# Redesigning a minibinder against acetylcholine-binding protein

The target was acetylcholine-binding protein from Lymnaea stagnalis, and the starting design was a 72-residue helical minibinder. All structures and outcomes here were computed, and none was measured experimentally.

Starting design: MTKEELLELLEKEAKNDKSVMKMINLAMIFYYTNYNDLDDYEELYDELAEAALSDADAKELFEYIKEFFEER

Target: LDRADILYNIRQTSRPDVIPTQRDRPVAVSVSLKFINILEVNEITNEVDVVFWQQTTWSDRTLAWNSSHSPDQVSVPISSLWVPDLAAYNAISKPEVLTPQLARVVSDGEVLYMPSIRQRFSCDVSGVDTESGATCRIKIGSWTHHSREISVDPTTENSDDSEYFSQYSRFEILDVTQKKNSVTYSCCPEAYEDVEVSLNFRKKGRSEIL

Predicted complex (target, then binder):
């Protein structure tokens, strides 16, 4: 099969509105954030405007194909796929997606969707002018699917928190940590899972005039 | 990140096709943060999306991105 054949088959077999659970197990979604910039911090309203890379992976075996004589990966518009309905619970703006909304699909059914997003959050920014900085917590999870339908976990890979962070930012990252939570809300008997990303950051000191 | 640093990173990433989406994201974010011409933004967006949906490999993508930024 060539790429066009694979894409055609995905469009014919994919059901974007049907969660691809397997044998009563939830879809396991891995999510992590890589910060690109912090554009603005409002210390009065406790708001932060952030640009970040949301790296999301899951498995959808209905998308799989035999790659022995075919490409091993293809790029697919997310409109053709089921995509987890992840939302940042403390977001105060809609996400502004800055990159083409395409996912990479691997022949074994692994899906990689990694949009770059600008979004504003409500979070504690006290201490941003201090040496120890502020810590903003961002909680990401499914809006509509409980833990028996979607599980959410941070990635386990350690990497440089500042690898993609703008050197021109007025801020600097001190640390980023991620942990999994499970919460039962009063509306619903099932638990909902989230990944809590703690972004520790501070204002840079003033540069000397050259 | 400077233009030169971006291009060096993208050249490193272009060694395999697993990085196509990463390369696209890096290029788009760099343009978004350093430039303000909306027609050029749409051109970059459209060309990179088309490259990802076609048979273009990561090395071909890198050469397009390099030419795009070296002209600007």

The binder's second helix lay across the target's strands and loops. Met21 rested on target Leu102 and Arg104, Lys22 and Asn25 on target Trp53, and Leu26 on target Tyr164, while Tyr32 hydrogen-bonded to target Arg118. The third helix covered target Leu98 to Pro100 and ended beside target Arg3. Throughout, residues belong to the binder unless labelled as the target's.

1. The first candidate combined Ile29 to Ala, Tyr45 to Glu and Leu53 to Glu. Ile29 had touched target Ile36, Leu98 and Ser116; Tyr45, target Thr99 and Pro100; and Leu53, target Arg3, Pro77 and Leu102. The variant was predicted to lose affinity relative to the start. It could not be placed reliably, perhaps because so much nonpolar surface had gone.

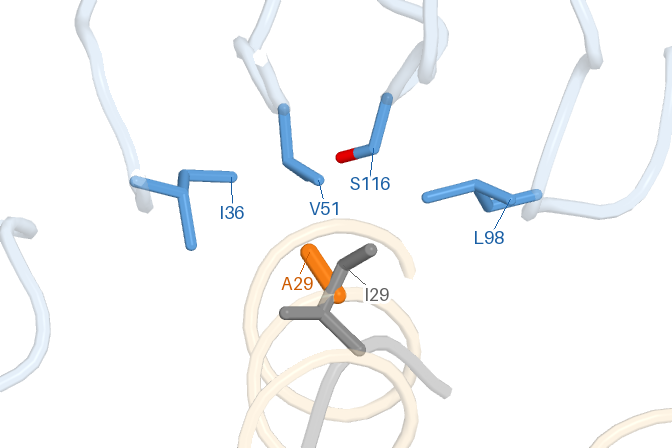
Ile29 to Ala near target Ile36, Leu98 and Ser116, with the old side chain gray, the new orange and target residues blue. The close-ups each come from a single predicted structure, whose polar contacts are dashed; the text follows the consensus of the predictions, so the two can differ.

2. Next came Leu9 to Lys, Ala52 to Val and Ser54 to Asp. Leu9 had touched target Tyr164, and the backbones of Ala52 and Ser54 had hydrogen-bonded to target Ser75 and Arg3, respectively. Predicted binding was slightly reduced. Without a dependable pose, the cause remained unclear.

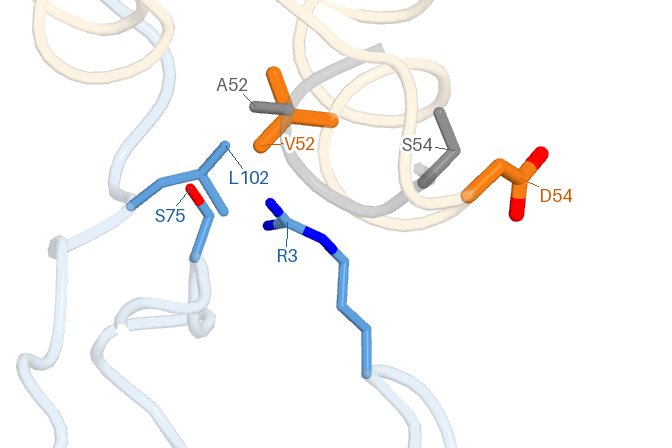
Ala52 to Val and Ser54 to Asp near target Arg3, Ser75 and Leu102.

3. Glu5 to Ser, Lys22 to Val and Asn25 to Met replaced a residue grazing target Gln167 and both neighbours of target Trp53. In the model, binding hardly moved, so the start remained the current lead. Val22 and Met25 still touched that tryptophan but lacked their predecessors' hydrogen bonds. New contacts, including Met25 against target Tyr164, may have compensated.

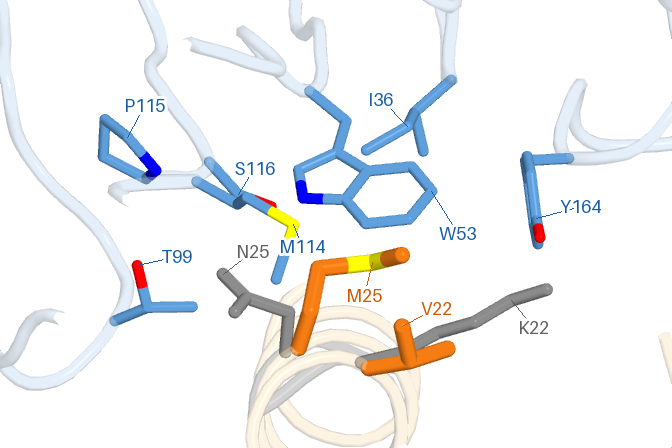
Asn25 to Met and Lys22 to Val near target Trp53, Thr99 and Tyr164.

4. Asp55 to Gly changed a loop residue that had formed a salt bridge with target Arg3. Following this substitution, predicted binding was enhanced, and the candidate became the current lead. Gly55 only brushed the arginine, and Ala52 lost its hydrogen bond. Contacts did not explain the gain, though glycine's backbone freedom may have eased the turn after the third helix.

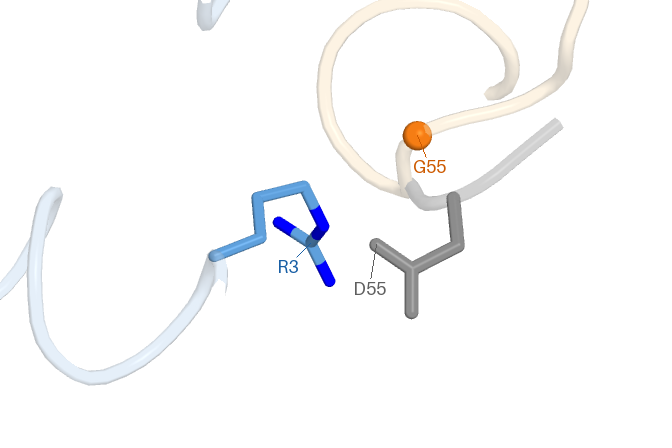
Asp55 to Gly beside target Arg3.

5. This candidate carried Lys18 to Asp, Asn25 to Ala, Tyr45 to Glu and, away from the interface, Phe62 to Tyr. Lys18 had grazed target Gln73, Asn25 had hydrogen-bonded to target Met114 and Ser116, and Tyr45 had covered target Thr99 and Pro100. The variant was expected to keep roughly the current lead's affinity and was set aside. New contacts, including a hydrogen bond from Asp18 to target Gln73, possibly offset those lost at positions 25 and 45.

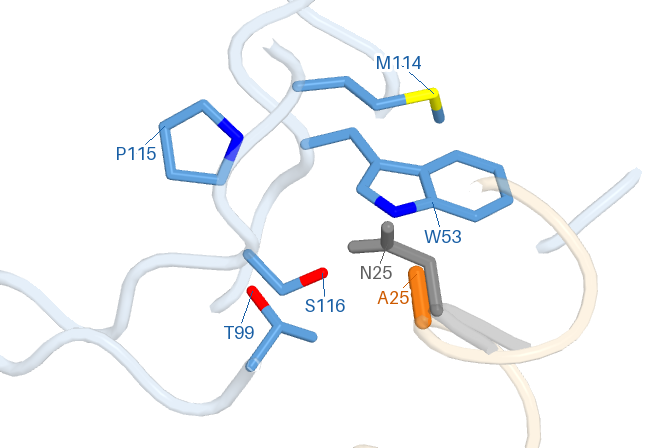
Asn25 to Ala near target Trp53, Met114 and Ser116.

6. Asn25 to Pro, Tyr31 to Ala and Tyr45 to Glu revisited the contacts with target Trp53 and Pro100; Tyr31 had no regular partner. Modelled binding was reduced. Pro25 still touched the tryptophan, but Ile29 and Tyr32 slipped off target Leu98. Proline lacks the backbone hydrogen a helix needs and may have distorted this one.

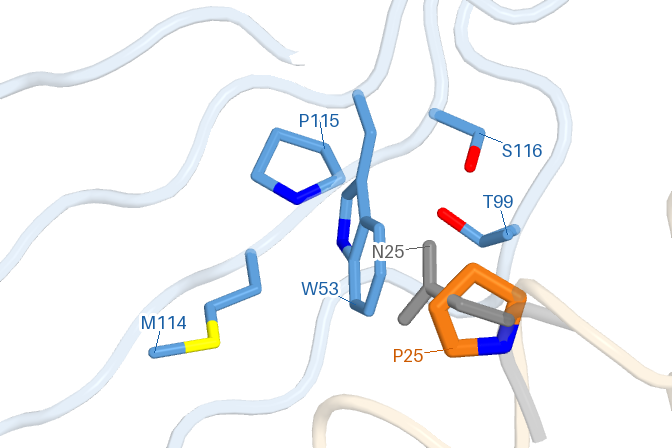
Asn25 to Pro near target Trp53, Thr99 and Ser116.

7. Met1 to Lys, Lys18 to Tyr, Ala49 to Val and Gly55 to Asn came together. Ala49 had rested on target Pro100, while the others made only glancing contacts. The set was predicted to impair binding greatly, and no reliable pose emerged. Valine may have crowded the proline, or the loop may have needed its glycine.

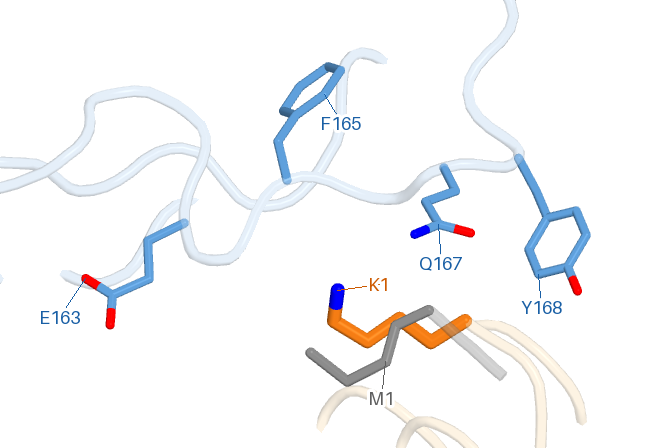
Met1 to Lys near target Glu163, Gln167 and Tyr168.

8. Met1 to Thr altered the amino terminus, which had brushed target Glu163, Gln167 and Tyr168. Afterwards, computed binding was essentially unaltered, and the current lead stayed. Thr1 still grazed the latter two, suggesting that this position contributed little.

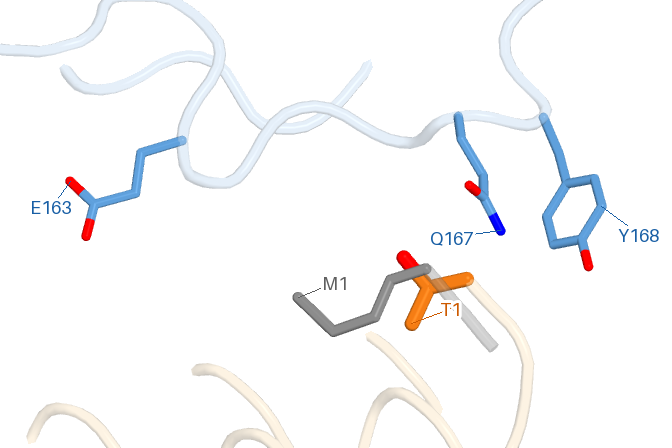
Met1 to Thr near target Glu163, Gln167 and Tyr168.

9. The next set was Lys22 to Leu, Ile29 to Asp, Asp37 to Ser and Ser54 to Asp. Lys22 had lain against target Trp53 and Tyr164, Ile29 against target Ile36, Leu98 and Ser116, and Ser54 beside target Arg3; Asp37 had no partner. The variant was predicted to gain greatly in affinity and became the current lead. Asp29 hydrogen-bonded to target Trp53 and Ser116, while Asn25 released that serine. Leu22 kept both aromatic contacts, and Asp54 kept the backbone bond to the arginine. Leucine against the rings and a carboxylate accepting hydrogen bonds beside them plausibly helped, though neither was tested alone.

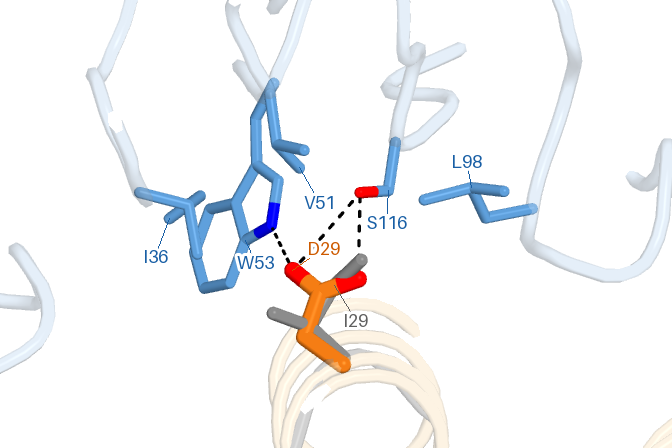
Ile29 to Asp near target Ile36, Trp53 and Ser116.

10. Asn16 to Ser, Val20 to Ile and Tyr45 to Arg followed. Asn16 had made no lasting contact, Val20 had touched target Arg104, and Tyr45 had covered target Thr99 and Pro100. Predicted binding improved, and all were carried forward. Ile20 only grazed its partner and Arg45 retained just the proline, so contacts did not account for the gain.

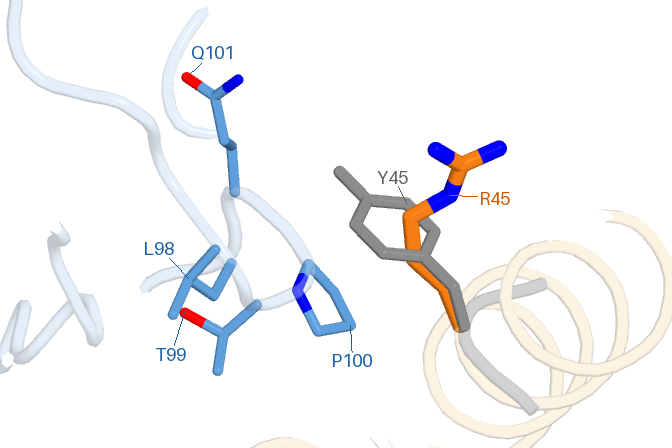
Tyr45 to Arg near target Leu98, Thr99 and Pro100.

11. This candidate combined Lys18 to Asp, Ala49 to Gly and Ala51 to Met. Lys18 had brushed target Gln73, Ala49 had rested on target Pro100, and Ala51 had no steady partner. The set slightly improved modelled binding and was kept. Asp18 hydrogen-bonded to the glutamine, Gly49 skimmed target Pro100 and Leu102, and Met51 stayed clear. The new bond or the extra room may have helped.

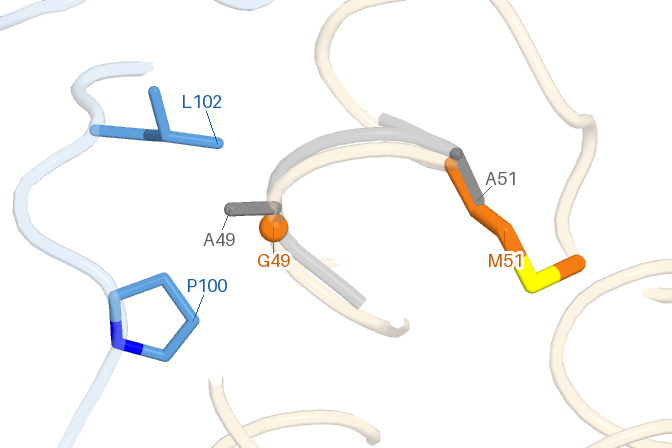
Ala49 to Gly and Ala51 to Met, with target Pro100 and Leu102.

12. Leu26 to Lys, Arg45 to Tyr and Ala52 to Val came next. Leu26 had touched target Trp53 and Tyr164; Arg45, target Pro100; and Ala52, lightly, target Ser75 and Leu102. Following these substitutions, predicted binding was sharply reduced, and the pose was uncertain. Because earlier leads had accommodated Tyr45, the likelier causes were a charge against the rings or added bulk at position 52.

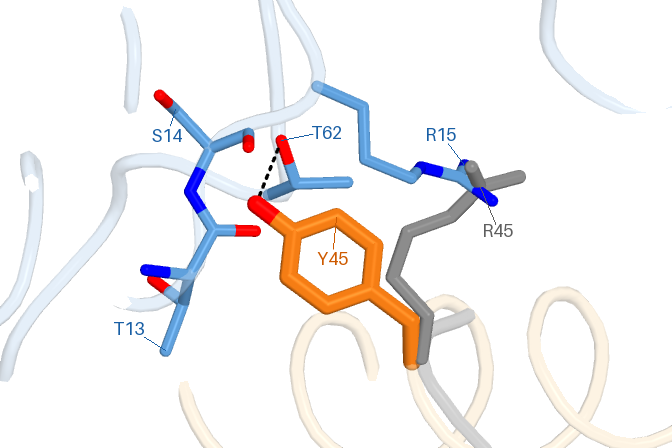
Arg45 to Tyr, with target Thr13, Ser14 and Arg15 and the old binder superimposed on the new pose.

13. Leu26 to Lys was then joined by Leu53 to Ala and Asp54 to Gly. Leu26 had touched the same rings, Leu53 had met target Pro77, and the backbones at 53 and 54 had bonded to target Arg3. The variant was expected to lose much of its affinity and could not be positioned confidently. The recurring lysine was a reasonable suspect, although trimming the third helix's side chains could also have contributed.

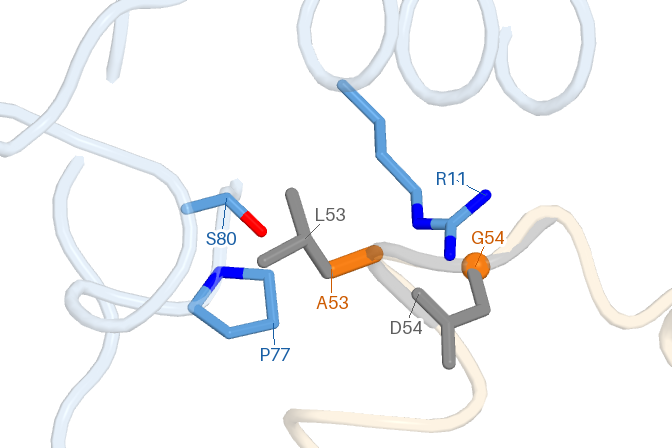
Leu53 to Ala and Asp54 to Gly, with target Arg11, Pro77 and Ser80 and the old binder superimposed on the new pose.

14. Glu5 to Lys, Asn25 to Ala, Met28 to Val and Thr33 to Leu were combined. Asn25 had touched target Trp53 and bonded to the backbone of target Met114, Met28 had rested on target Thr99, and the others had only grazed the surface. Predicted binding improved slightly, making this the current lead. Ala25 kept the tryptophan contact, Val28 added target Leu98, Leu33 brushed target Ile36, Leu39 and Val51, and Lys5 had no partner. Broader nonpolar contact may have outweighed the lost hydrogen bond.

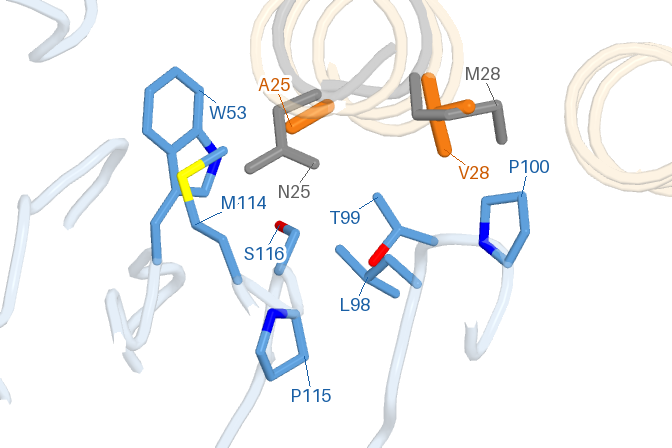
Asn25 to Ala and Met28 to Val near target Trp53, Leu98 and Thr99.

15. This candidate carried Ala25 to Thr, Leu26 to Met, Arg45 to Phe and, outside the interface, Glu47 to Lys. Ala25 and Leu26 had touched target Trp53, and Arg45 had covered target Thr99 and Pro100. The set impaired computed binding. Thr25 and Phe45 gained contacts and Met26 kept leucine's, but Leu22 left target Tyr164 and Val28 left target Leu98. The new side chains may have displaced their neighbours.

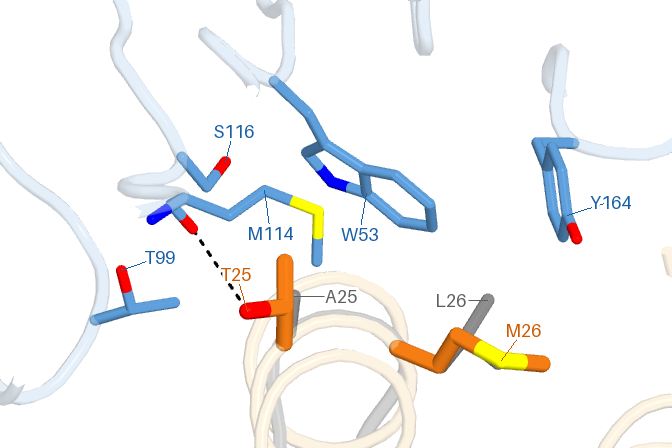
Ala25 to Thr and Leu26 to Met near target Trp53, Met114 and Tyr164.

16. Ala25 to Gly, Leu26 to Met and Asp29 to Met changed partners of target Trp53, while Asp54 to Glu changed one of target Arg3. Following these substitutions, predicted binding was reduced. Glu54 kept its bond, but Gly25 scarcely reached the tryptophan, Met26 lost target Tyr164, and Met29 traded hydrogen bonds for packing around target Ile36 and Leu98. The missing bonds and glycine's tendency to loosen helices were plausible causes.

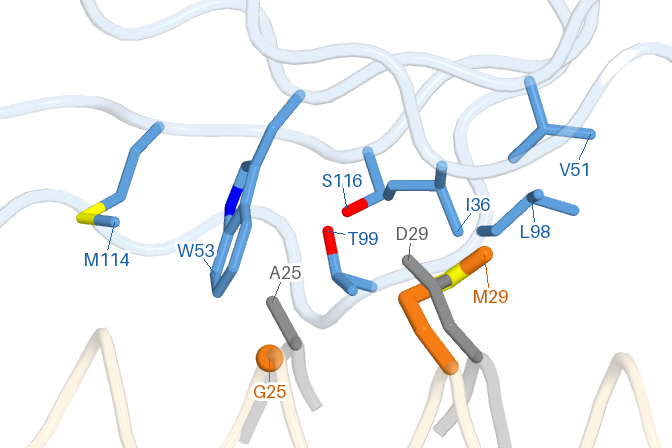
Asp29 to Met and Ala25 to Gly near target Ile36, Trp53 and Ser116.

17. Met21 to Tyr, Ala25 to Met and Val28 to Met enlarged side chains along the second helix. Met21 had touched target Leu102 and Arg104; Ala25, target Trp53; and Val28, target Leu98 and Thr99. The variant was predicted to lose a great deal of affinity. Tyr21 and Met25 found new contacts around target Met114, but Met28 lost target Leu98 and Asp18 lost its hydrogen bond. Since Met25 had been tolerated in candidate 3, the tyrosine or the combined bulk may have shifted the helix.

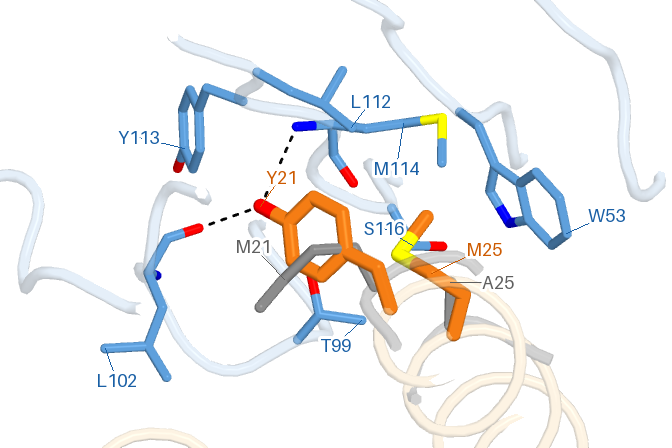
Met21 to Tyr and Ala25 to Met near target Trp53, Leu102 and Met114.

The best design overall was candidate 14, which also inherited the substitutions of candidates 4, 9, 10 and 11. It was predicted to bind far better than the start, with a confidently modelled interface.

Final design: MTKEKLLELLEKEAKSDDSIMLMIALAVDFYYLNYNSLDDYEELRDELGEMALDGADAKELFEYIKEFFEER

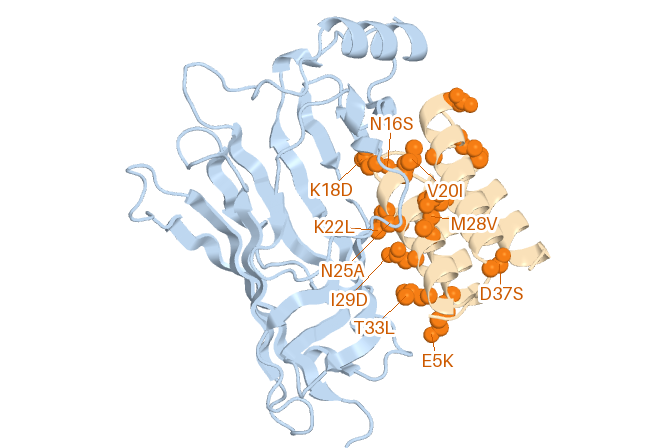
The final complex, with the target pale blue, the binder pale orange and side chains that differ from the start as orange spheres.

The predictions favored a second helix with closely fitting nonpolar side chains: Leu22 and Leu26 against target Trp53 and Tyr164, a compact Ala25 on that tryptophan, Met21 on target Leu102 and Arg104, and Ile24 and Val28 along target Leu98 to Pro100. Hydrogen bonds bordered this patch, from Asp29 to target Trp53 and Ser116, Asp18 to target Gln73, and Tyr32 to target Arg118. On the third helix, the favored design held Tyr41 and Arg45 against target Leu98 to Pro100, Leu53 against target Pro77, and the backbone at 53 and 54 against target Arg3. Gly55, in the following loop, was the only predicted gain isolated by a single substitution.

The predictions disfavored combinations containing lysine or methionine at 26, proline, glycine or threonine at 25, valine at 49 or 52, a small or charged residue at 53, or added bulk at 21, 25 and 28 together. Additional contacts alone did not ensure better predicted binding.